# Substitutions in an antibody Fv against ribosomal protein uS17

The binder covered a loop near the N terminus of small ribosomal subunit protein uS17 and the adjoining β-strands, a surface where basic side chains lie among hydrophobic ones.

Target sequence: MNKNEKMVRSLMGTVVSNKMNDTVVVRVERRVKHPKYGKFIKRSTKIHAHDKGNEGQIGDIVTIRECRPISKTKSWTLVKINERAEKVE

Starting Fv: VH: EVQLVQSGAEVKKPGSSVKVSCKASGGTFSSSVISWVRQAPGQGLEWMGVITVKLGNTNYAQKFQGRVTITADESTSTAYMELSSLRSEDTAVYYCARLNRSGVTLDYWGQGTLVTVSS VL: NFMLTQPHSVSESPGKTVTISCTRSSGDIGTYYIQWYQQRPGSAPTTVIYEDNKRPSGVPDRFSGSIDSSSNSASLTISGLKTEDEADYYCQSLDDDGLYDVFGGGTKLTVL

Structure prediction before any mutation:
Amino acid sequence: MNKNEKMVRSLMGTVVSNKMNDTVVVRVERRVKHPKYGKFIKRSTKIHAHDKGNEGQIGDIVTIRECRPISKTKSWTLVKINERAEKVE
Amino acid sequence: EVQLVQSGAEVKKPGSSVKVSCKASGGTFSSSVISWVRQAPGQGLEWMGVITVKLGNTNYAQKFQGRVTITADESTSTAYMELSSLRSEDTAVYYCARLNRSGVTLDYWGQGTLVTVSS
Amino acid sequence: NFMLTQPHSVSESPGKTVTISCTRSSGDIGTYYIQWYQQRPGSAPTTVIYEDNKRPSGVPDRFSGSIDSSSNSASLTISGLKTEDEADYYCQSLDDDGLYDVFGGGTKLTVL
């Protein structure tokens, strides 16, 4: 048990890039109120997450968690691959 | 001081939808994480889902996936929970609650909204 | 999915001490913070312990929280019991992935 380290709430998203070393780019969907029309629309945010060994593949559904900054753009880490993208053979 | 004020009680027929509002005052709404929890009569607390307002991201309990939609409107500092295809077992008091910045502690609770589903 | 298991009810006399357990069925109890909520009849829940062992402002120091790794459980301890402590108590944590909140089934505390 790691008594000195507690984990925080995670987010789910879809991997949209894995071209960077030890990094995935994860799209997290959100709903925002349209400033002109007042109804909710879908938007997304891209988050760079640490993925040691480049295990995430484009299309994977993944869980990411905020962590102390690893680099200037990377303060999230890959926790789990929930669902692999379907492979075409 | 943070306060969460919910919309009033509702009586609904099976198969309809309900949308409960949760208006926040005090604190910064855009940095809020809002959880929705329900409690059927005589039962325990049941988590339904959460919205991270800054990101707009939601997570729903598996039981409610496909029936629940949680949204937030920053211009009015109001979160919403909509539950569709209502059944009699959805009769419950519905609470919104604010989590701290790390998203782990429910530190402020709304007063609850009774939703009664009867034919 | 895992469960947080609490005793259904506990009782004790005024002035005495009671401990309510919250046992995690899988995963390490110490991975995520544990919260405890008090709910009096007809009222919304209120937080009595957060982050395992911290009290919000206004909660008396006779309420304390602890973690026991060997039994994979958290505990709420209430000393100097008062009749006003009679309520339902719920523990709460996150699931193994940190995506979902999980509540214990609740414990009814009766103060005799």

All structures and outcomes described here were predicted computationally, and none was tested by experiment. Binder residues are labelled HC (heavy chain) or LC (light chain) and numbered sequentially along each chain, without an antibody numbering scheme. Each design was made from, and compared with, the best design up to that point, termed the incumbent.

## 1. HC N57I

As a result of HC N57I, predicted affinity held about level, and the starting design remained the incumbent. In CDR-H2, isoleucine rested against target Leu11 and Val28, as asparagine had, and HC Leu55 gained a backbone hydrogen bond to target Arg30. A nonpolar side chain suits such neighbours but brought no clear advantage here.

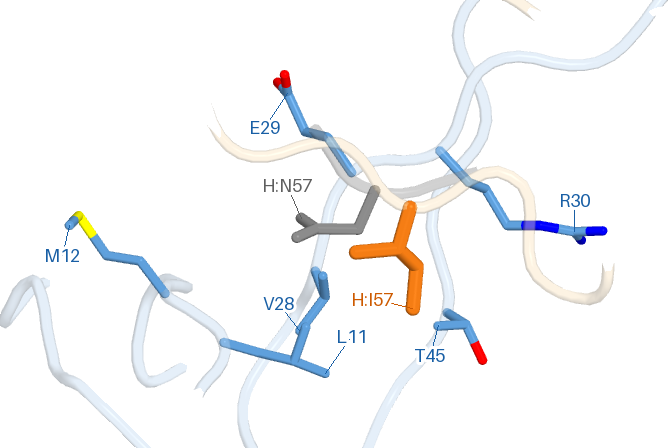
HC N57I is shown with the old side chain in gray, the new one in orange, and target residues, including Leu11, Val28 and Arg30, in blue. Each close-up shows one of several predicted models, with close polar atoms joined by dashes; the discussion ignores those that don't recur across predictions.

## 2. LC Y33M

After LC Y33M, the binder was predicted to hold the target more loosely than the incumbent did. The CDR-L1 tyrosine had lain against target Lys6, and the variant could not be placed reliably. An aromatic ring offers lysine's aliphatic chain a flat surface, which flexible methionine may have failed to reproduce.

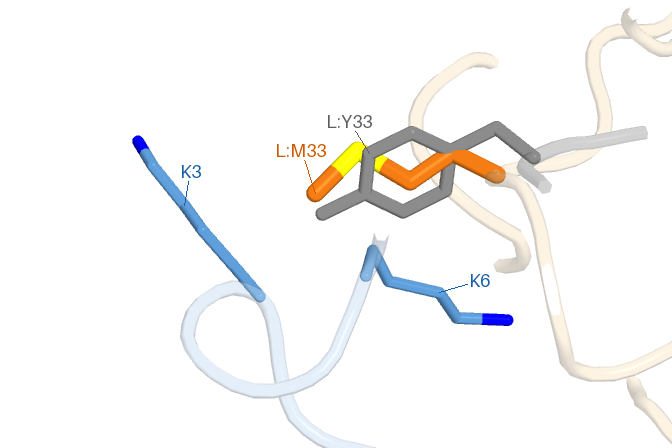
LC Y33M is shown with target Lys3 and Lys6.

## 3. LC L94K

With LC L94K, computed binding came out far weaker than for the incumbent. The CDR-L3 leucine had packed against target Arg9, and no dependable binding mode emerged with lysine. The substitution probably removed nonpolar support for the arginine while placing a like charge beside it.

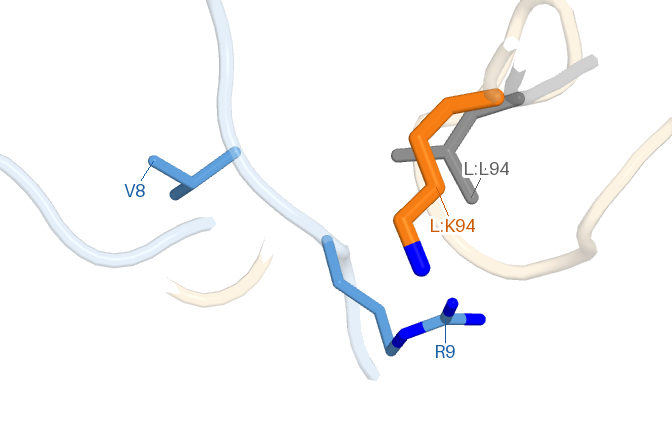
LC L94K is overlaid on the earlier design's pose, with target Val8 and Arg9.

## 4. LC G98N

Our model suggested that LC G98N hindered recognition of the target. The CDR-L3 glycine had formed a backbone-to-backbone hydrogen bond with target Ser10. The variant's placement was uncertain, but a side chain may have crowded this close approach or disfavoured a loop conformation readily adopted by glycine.

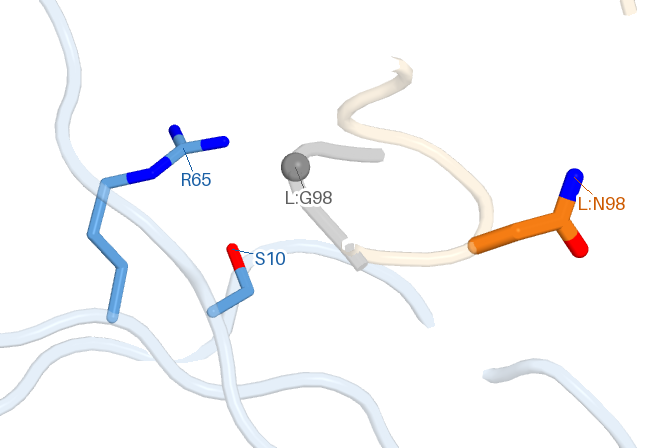
LC G98N is overlaid on the earlier design's pose, with target Ser10 and Arg65.

## 5. LC D101E

In predicted binding, the LC D101E variant underperformed the incumbent. The CDR-L3 aspartate had formed a salt bridge with target Arg9, whereas the glutamate's contacts could not be assigned. Because the charge was conserved, the extra methylene presumably put the carboxylate out of position.

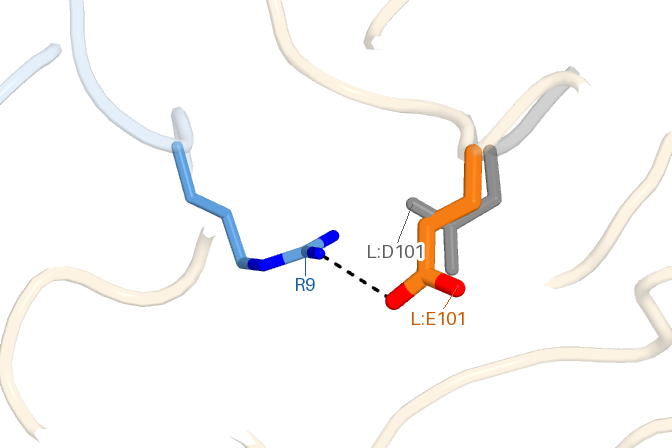
LC D101E is shown with target Arg9.

## 6. HC G103I

In the HC G103I variant, the binder's modelled hold on the target was weaker. The backbone of this CDR-H3 glycine had hydrogen-bonded to target Arg9, and isoleucine yielded no trustworthy complex. The loop may have needed glycine's small size or conformational freedom to present that backbone.

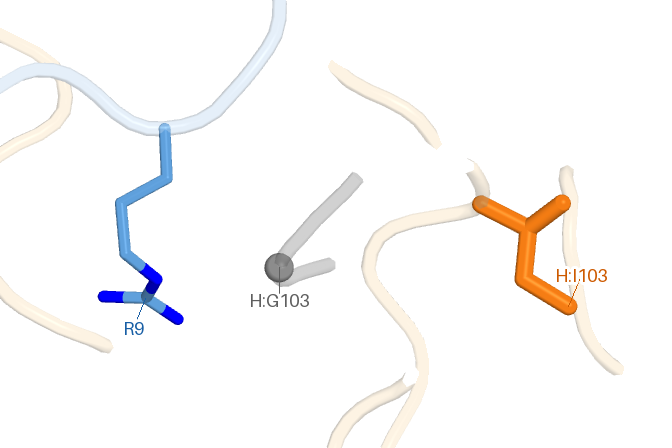
HC G103I is overlaid on the earlier design's pose, with target Arg9.

## 7. HC S102M

Following HC S102M, computed affinity stayed about the same, and the incumbent was retained. The CDR-H3 serine had only grazed target Val8 and Arg9. Methionine made fuller contact with Val8, but LC Asp97 lost its backbone hydrogen bond to target Arg65, possibly offsetting the added packing.

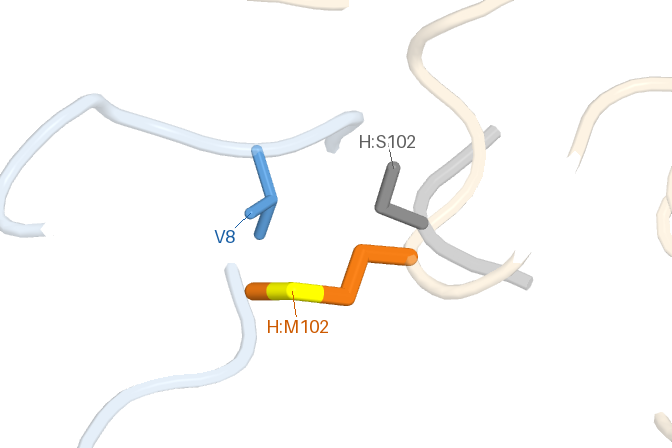
HC S102M is shown with target Val8.

## 8. LC G30K

After LC G30K, the binder was expected to grip the target about as tightly as the incumbent did, and the substitution was not kept. The backbone hydrogen bond from this CDR-L1 position to target Lys6 survived, so it did not require glycine. HC Leu99 gained packing with target Arg9, LC Leu94 gained packing with target Val8, and the LC Tyr32 backbone bonded to target Lys6. Against these gains, LC Tyr32 and LC Asp97 lost their hydrogen bonds to target Arg65.

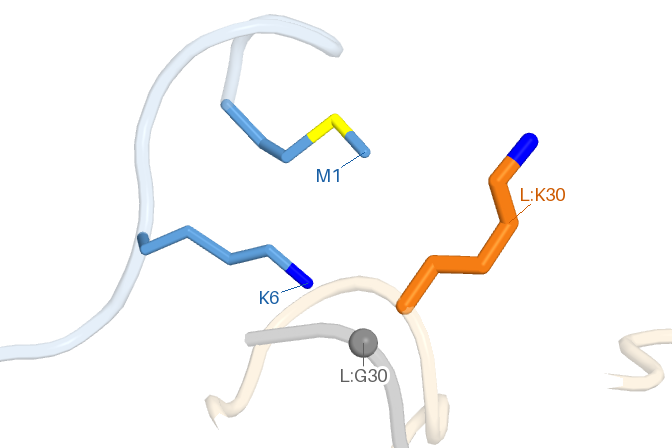
LC G30K is shown with target Met1 and Lys6.

## 9. LC Y33Q

With LC Y33Q, predicted binding was weaker than for the incumbent. Glutamine removed the ring that had supported target Lys6, and the complex could not be modelled with confidence. Since both polar glutamine and nonpolar methionine fell short, tyrosine's shape probably mattered more than polarity alone.

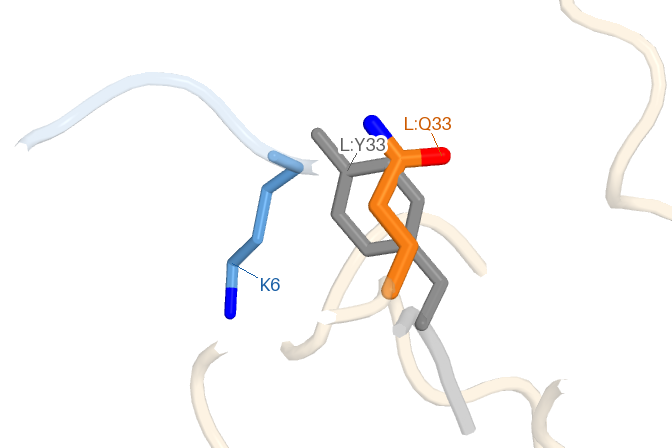
LC Y33Q is shown with target Lys6.

## 10. HC G103Q

Our model indicated that HC G103Q impaired recognition of the target. The variant had no reliable orientation, leaving the fate of the backbone bond to target Arg9 unknown. Glutamine is polar and lacks isoleucine's β-branch, so their shared difficulty was plausibly the loss of glycine itself.

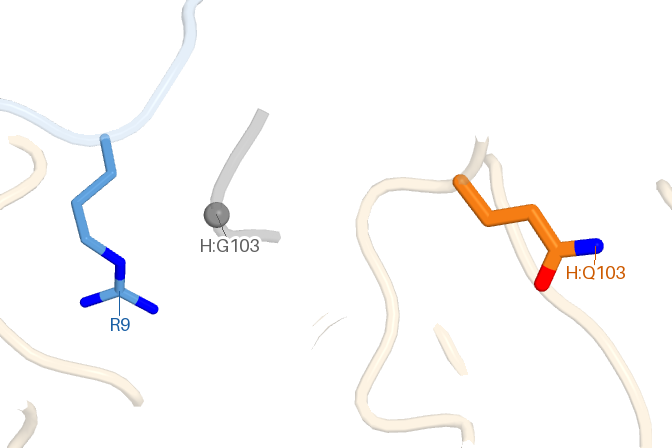
HC G103Q is overlaid on the earlier design's pose, with target Arg9.

## 11. LC D28L

The LC D28L variant's computed binding fell short of the incumbent's. The CDR-L1 aspartate had made only marginal contact with target Met1, and the variant's arrangement was unresolved, so contacts did not explain the result. Aspartate may have supported the loop's shape or complemented the target's positive charge.

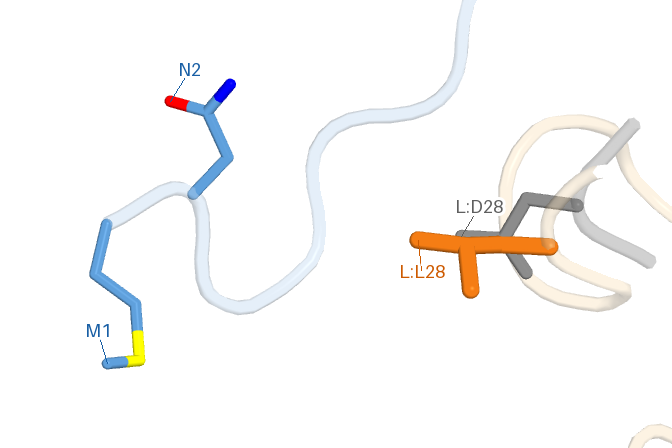
LC D28L is shown with target Met1 and Asn2.

## 12. HC S102F

In the HC S102F variant, the predicted hold on the target was essentially unchanged, and serine was retained. Like methionine, phenylalanine turned a glancing contact with target Val8 into packing, while LC Asp97 lost its backbone bond to target Arg65. The position thus accepted large hydrophobic side chains without evident benefit.

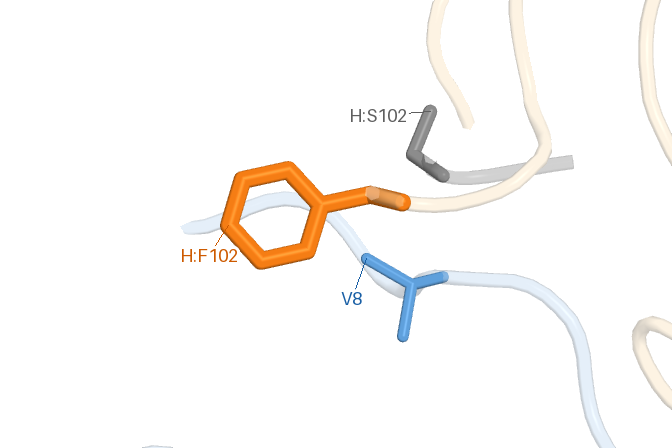
HC S102F is shown with target Val8.

## 13. LC Y32V

As a result of LC Y32V, predicted affinity increased, and this design became the incumbent. The CDR-L1 tyrosine had packed against target Met7 and hydrogen-bonded to target Arg65. Valine instead made a backbone hydrogen bond to target Lys6, and the binder shifted on the target.

HC Lys54 gained a salt bridge with target Glu66, while HC Leu55 and HC Val104 came against target Ile47 and Val8, respectively. HC Asp73 lost its packing and salt bridge with target Lys33, and LC Gly30 lost its bond to target Lys6. The smaller side chain may have let the whole Fv settle more favourably.

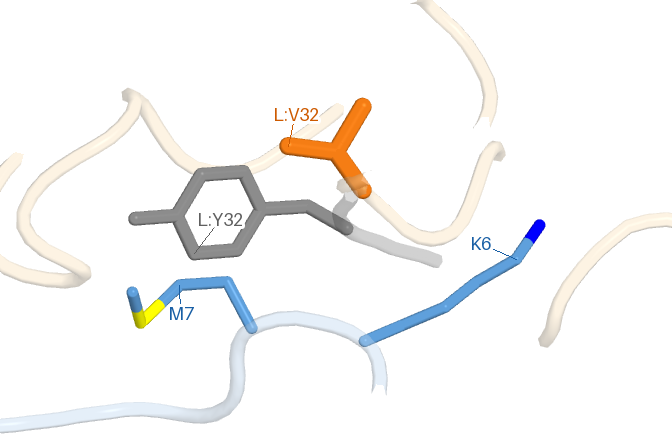
LC Y32V is shown with target Lys6 and Met7, with the old binder overlaid on the new pose.

## 14. HC G103S

After HC G103S, the binder was predicted to hold the target far more loosely than the new incumbent did. Glycine had still provided a backbone bond to target Arg9, and the serine variant could not be positioned with any certainty. That even a small side chain fared badly supported a need for glycine's flexibility or very close fit.

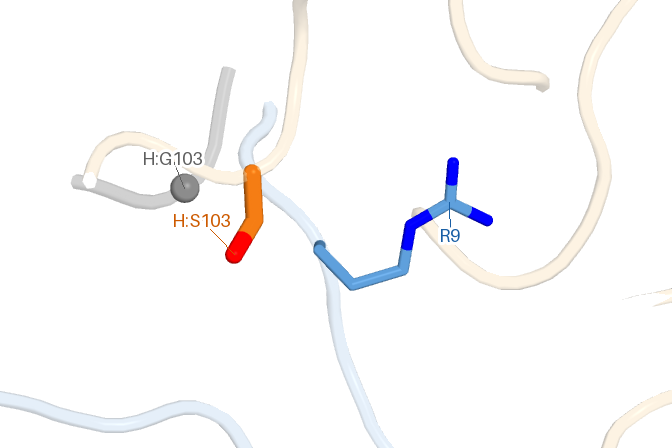
HC G103S is shown with target Arg9.

## 15. HC N57I

With HC N57I, now added to LC Y32V, computed binding came out stronger than for the incumbent, and the substitution was carried forward. Asparagine had contacted target Leu11 and hydrogen-bonded to the backbone of target Glu29. Isoleucine gave up that bond and packed against both Leu11 and Val28 of the target.

Target Arg9 gained packing from HC Leu99 and exchanged its backbone-to-backbone partner from HC Ser102 to HC Gly103. LC Asp96 gained a backbone bond to target Lys80, while HC Leu55 and HC Ser102 lost their packing with target Ile47 and Val8, respectively. The same substitution had been neutral in design 1, suggesting that its value depended on the shifted pose.

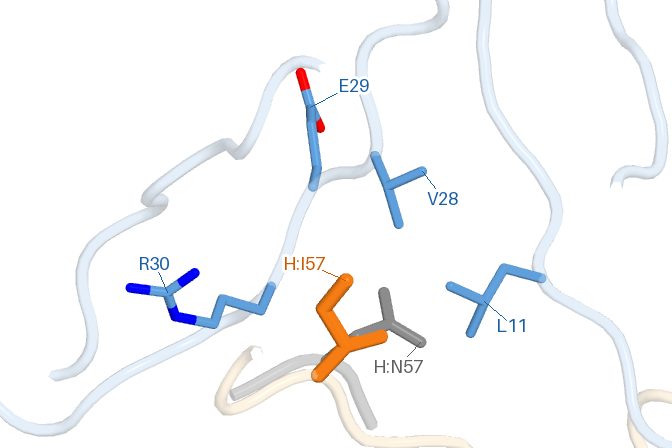
HC N57I is shown with target Leu11, Val28, Glu29 and Arg30.

## 16. HC V33I

Our model suggested that HC V33I enhanced recognition of the target, making this design the incumbent. Both valine and isoleucine at this CDR-H1 position merely brushed target Arg9, so the effect was probably indirect, perhaps through the seating of CDR-H3. HC Ser102 recovered its packing with target Val8 and its backbone pairing with target Arg9. HC Gly103 traded its own pairing with that arginine's backbone for another hydrogen bond to the same residue, and HC Leu99 no longer packed there.

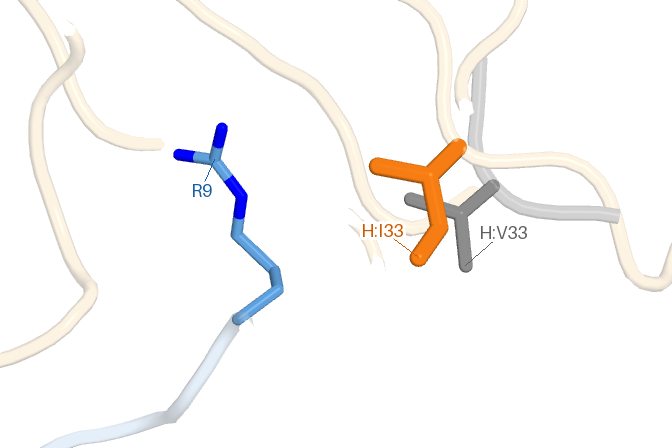
HC V33I is shown with target Arg9.

## 17. LC Y100D

In modelled binding, the LC Y100D variant underperformed the incumbent. Both residues at this CDR-L3 position lay at the fringe of target Arg9, and the contacts offered no explanation for the loss. Simply adding negative charge near the arginine did not help.

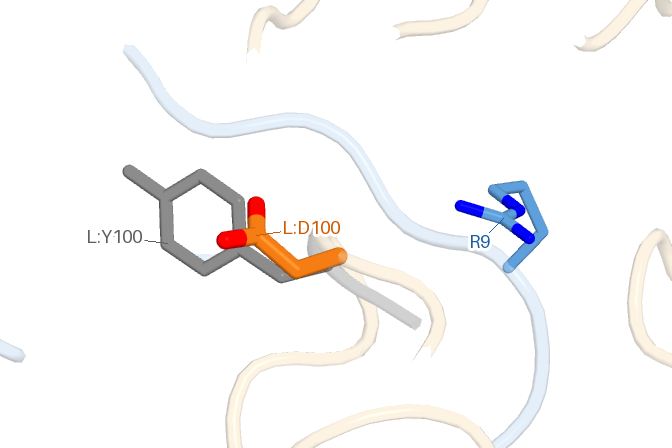
LC Y100D is shown with target Arg9.

## 18. HC G56K

In the HC G56K variant, the binder's predicted hold was about the same, and the incumbent stood. The CDR-H2 glycine had scarcely reached target Arg30, whereas lysine lay against it. Repulsion between the positive side chains may have cancelled the added contact.

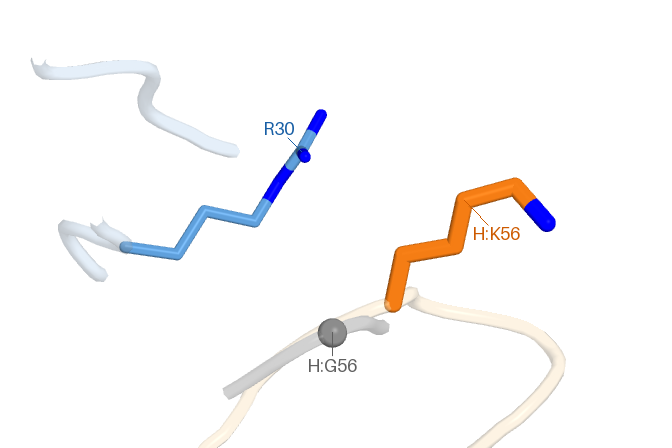
HC G56K is shown with target Arg30.

## Overall design and target preferences

The best design combined HC V33I+N57I with LC Y32V. Its predicted binding was far better than that of the starting design, although its interface was modelled with only moderate confidence.

Final Fv: VH: EVQLVQSGAEVKKPGSSVKVSCKASGGTFSSSIISWVRQAPGQGLEWMGVITVKLGITNYAQKFQGRVTITADESTSTAYMELSSLRSEDTAVYYCARLNRSGVTLDYWGQGTLVTVSS VL: NFMLTQPHSVSESPGKTVTISCTRSSGDIGTVYIQWYQQRPGSAPTTVIYEDNKRPSGVPDRFSGSIDSSSNSASLTISGLKTEDEADYYCQSLDDDGLYDVFGGGTKLTVL

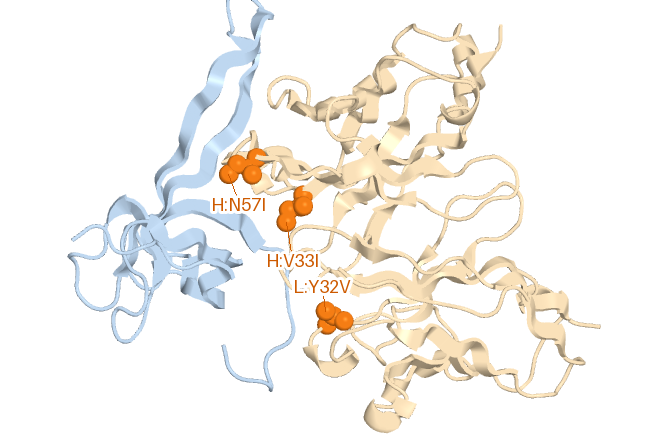
The whole final complex is shown with the target in pale blue, the binder in pale orange, and the side chains that differ from the start as orange spheres.

The predictions favoured a binder fitted closely to the target from Lys6 to Met12, centred on Arg9. That arginine was best served by a short acidic side chain at LC Asp101, nonpolar packing from LC Leu94 and the unencumbered backbone of HC Gly103. Target Lys6 was held by the ring of LC Tyr33 and a salt bridge from LC Asp52, while LC Thr31, HC Ser102 and LC Gly98 paired with the target backbone. Hydrophobic HC Ile57 and LC Leu99 covered target Leu11, Met12 and Val28. HC Lys54 and LC Asp97 formed salt bridges with target Glu66 and Lys80, respectively, though neither position was varied.

The predictions also preferred valine to tyrosine at LC position 32 and, on that background, isoleucine at HC positions 57 and 33. Added bulk at HC positions 56 and 102 or LC position 30 made little difference. They disfavoured replacing HC Gly103 or LC Gly98, removing the ring of LC Tyr33, lengthening LC Asp101 and placing a positive charge at LC position 94. LC Asp28 and LC Tyr100 were also better retained than replaced by the residues tried, despite their slight contact with the target.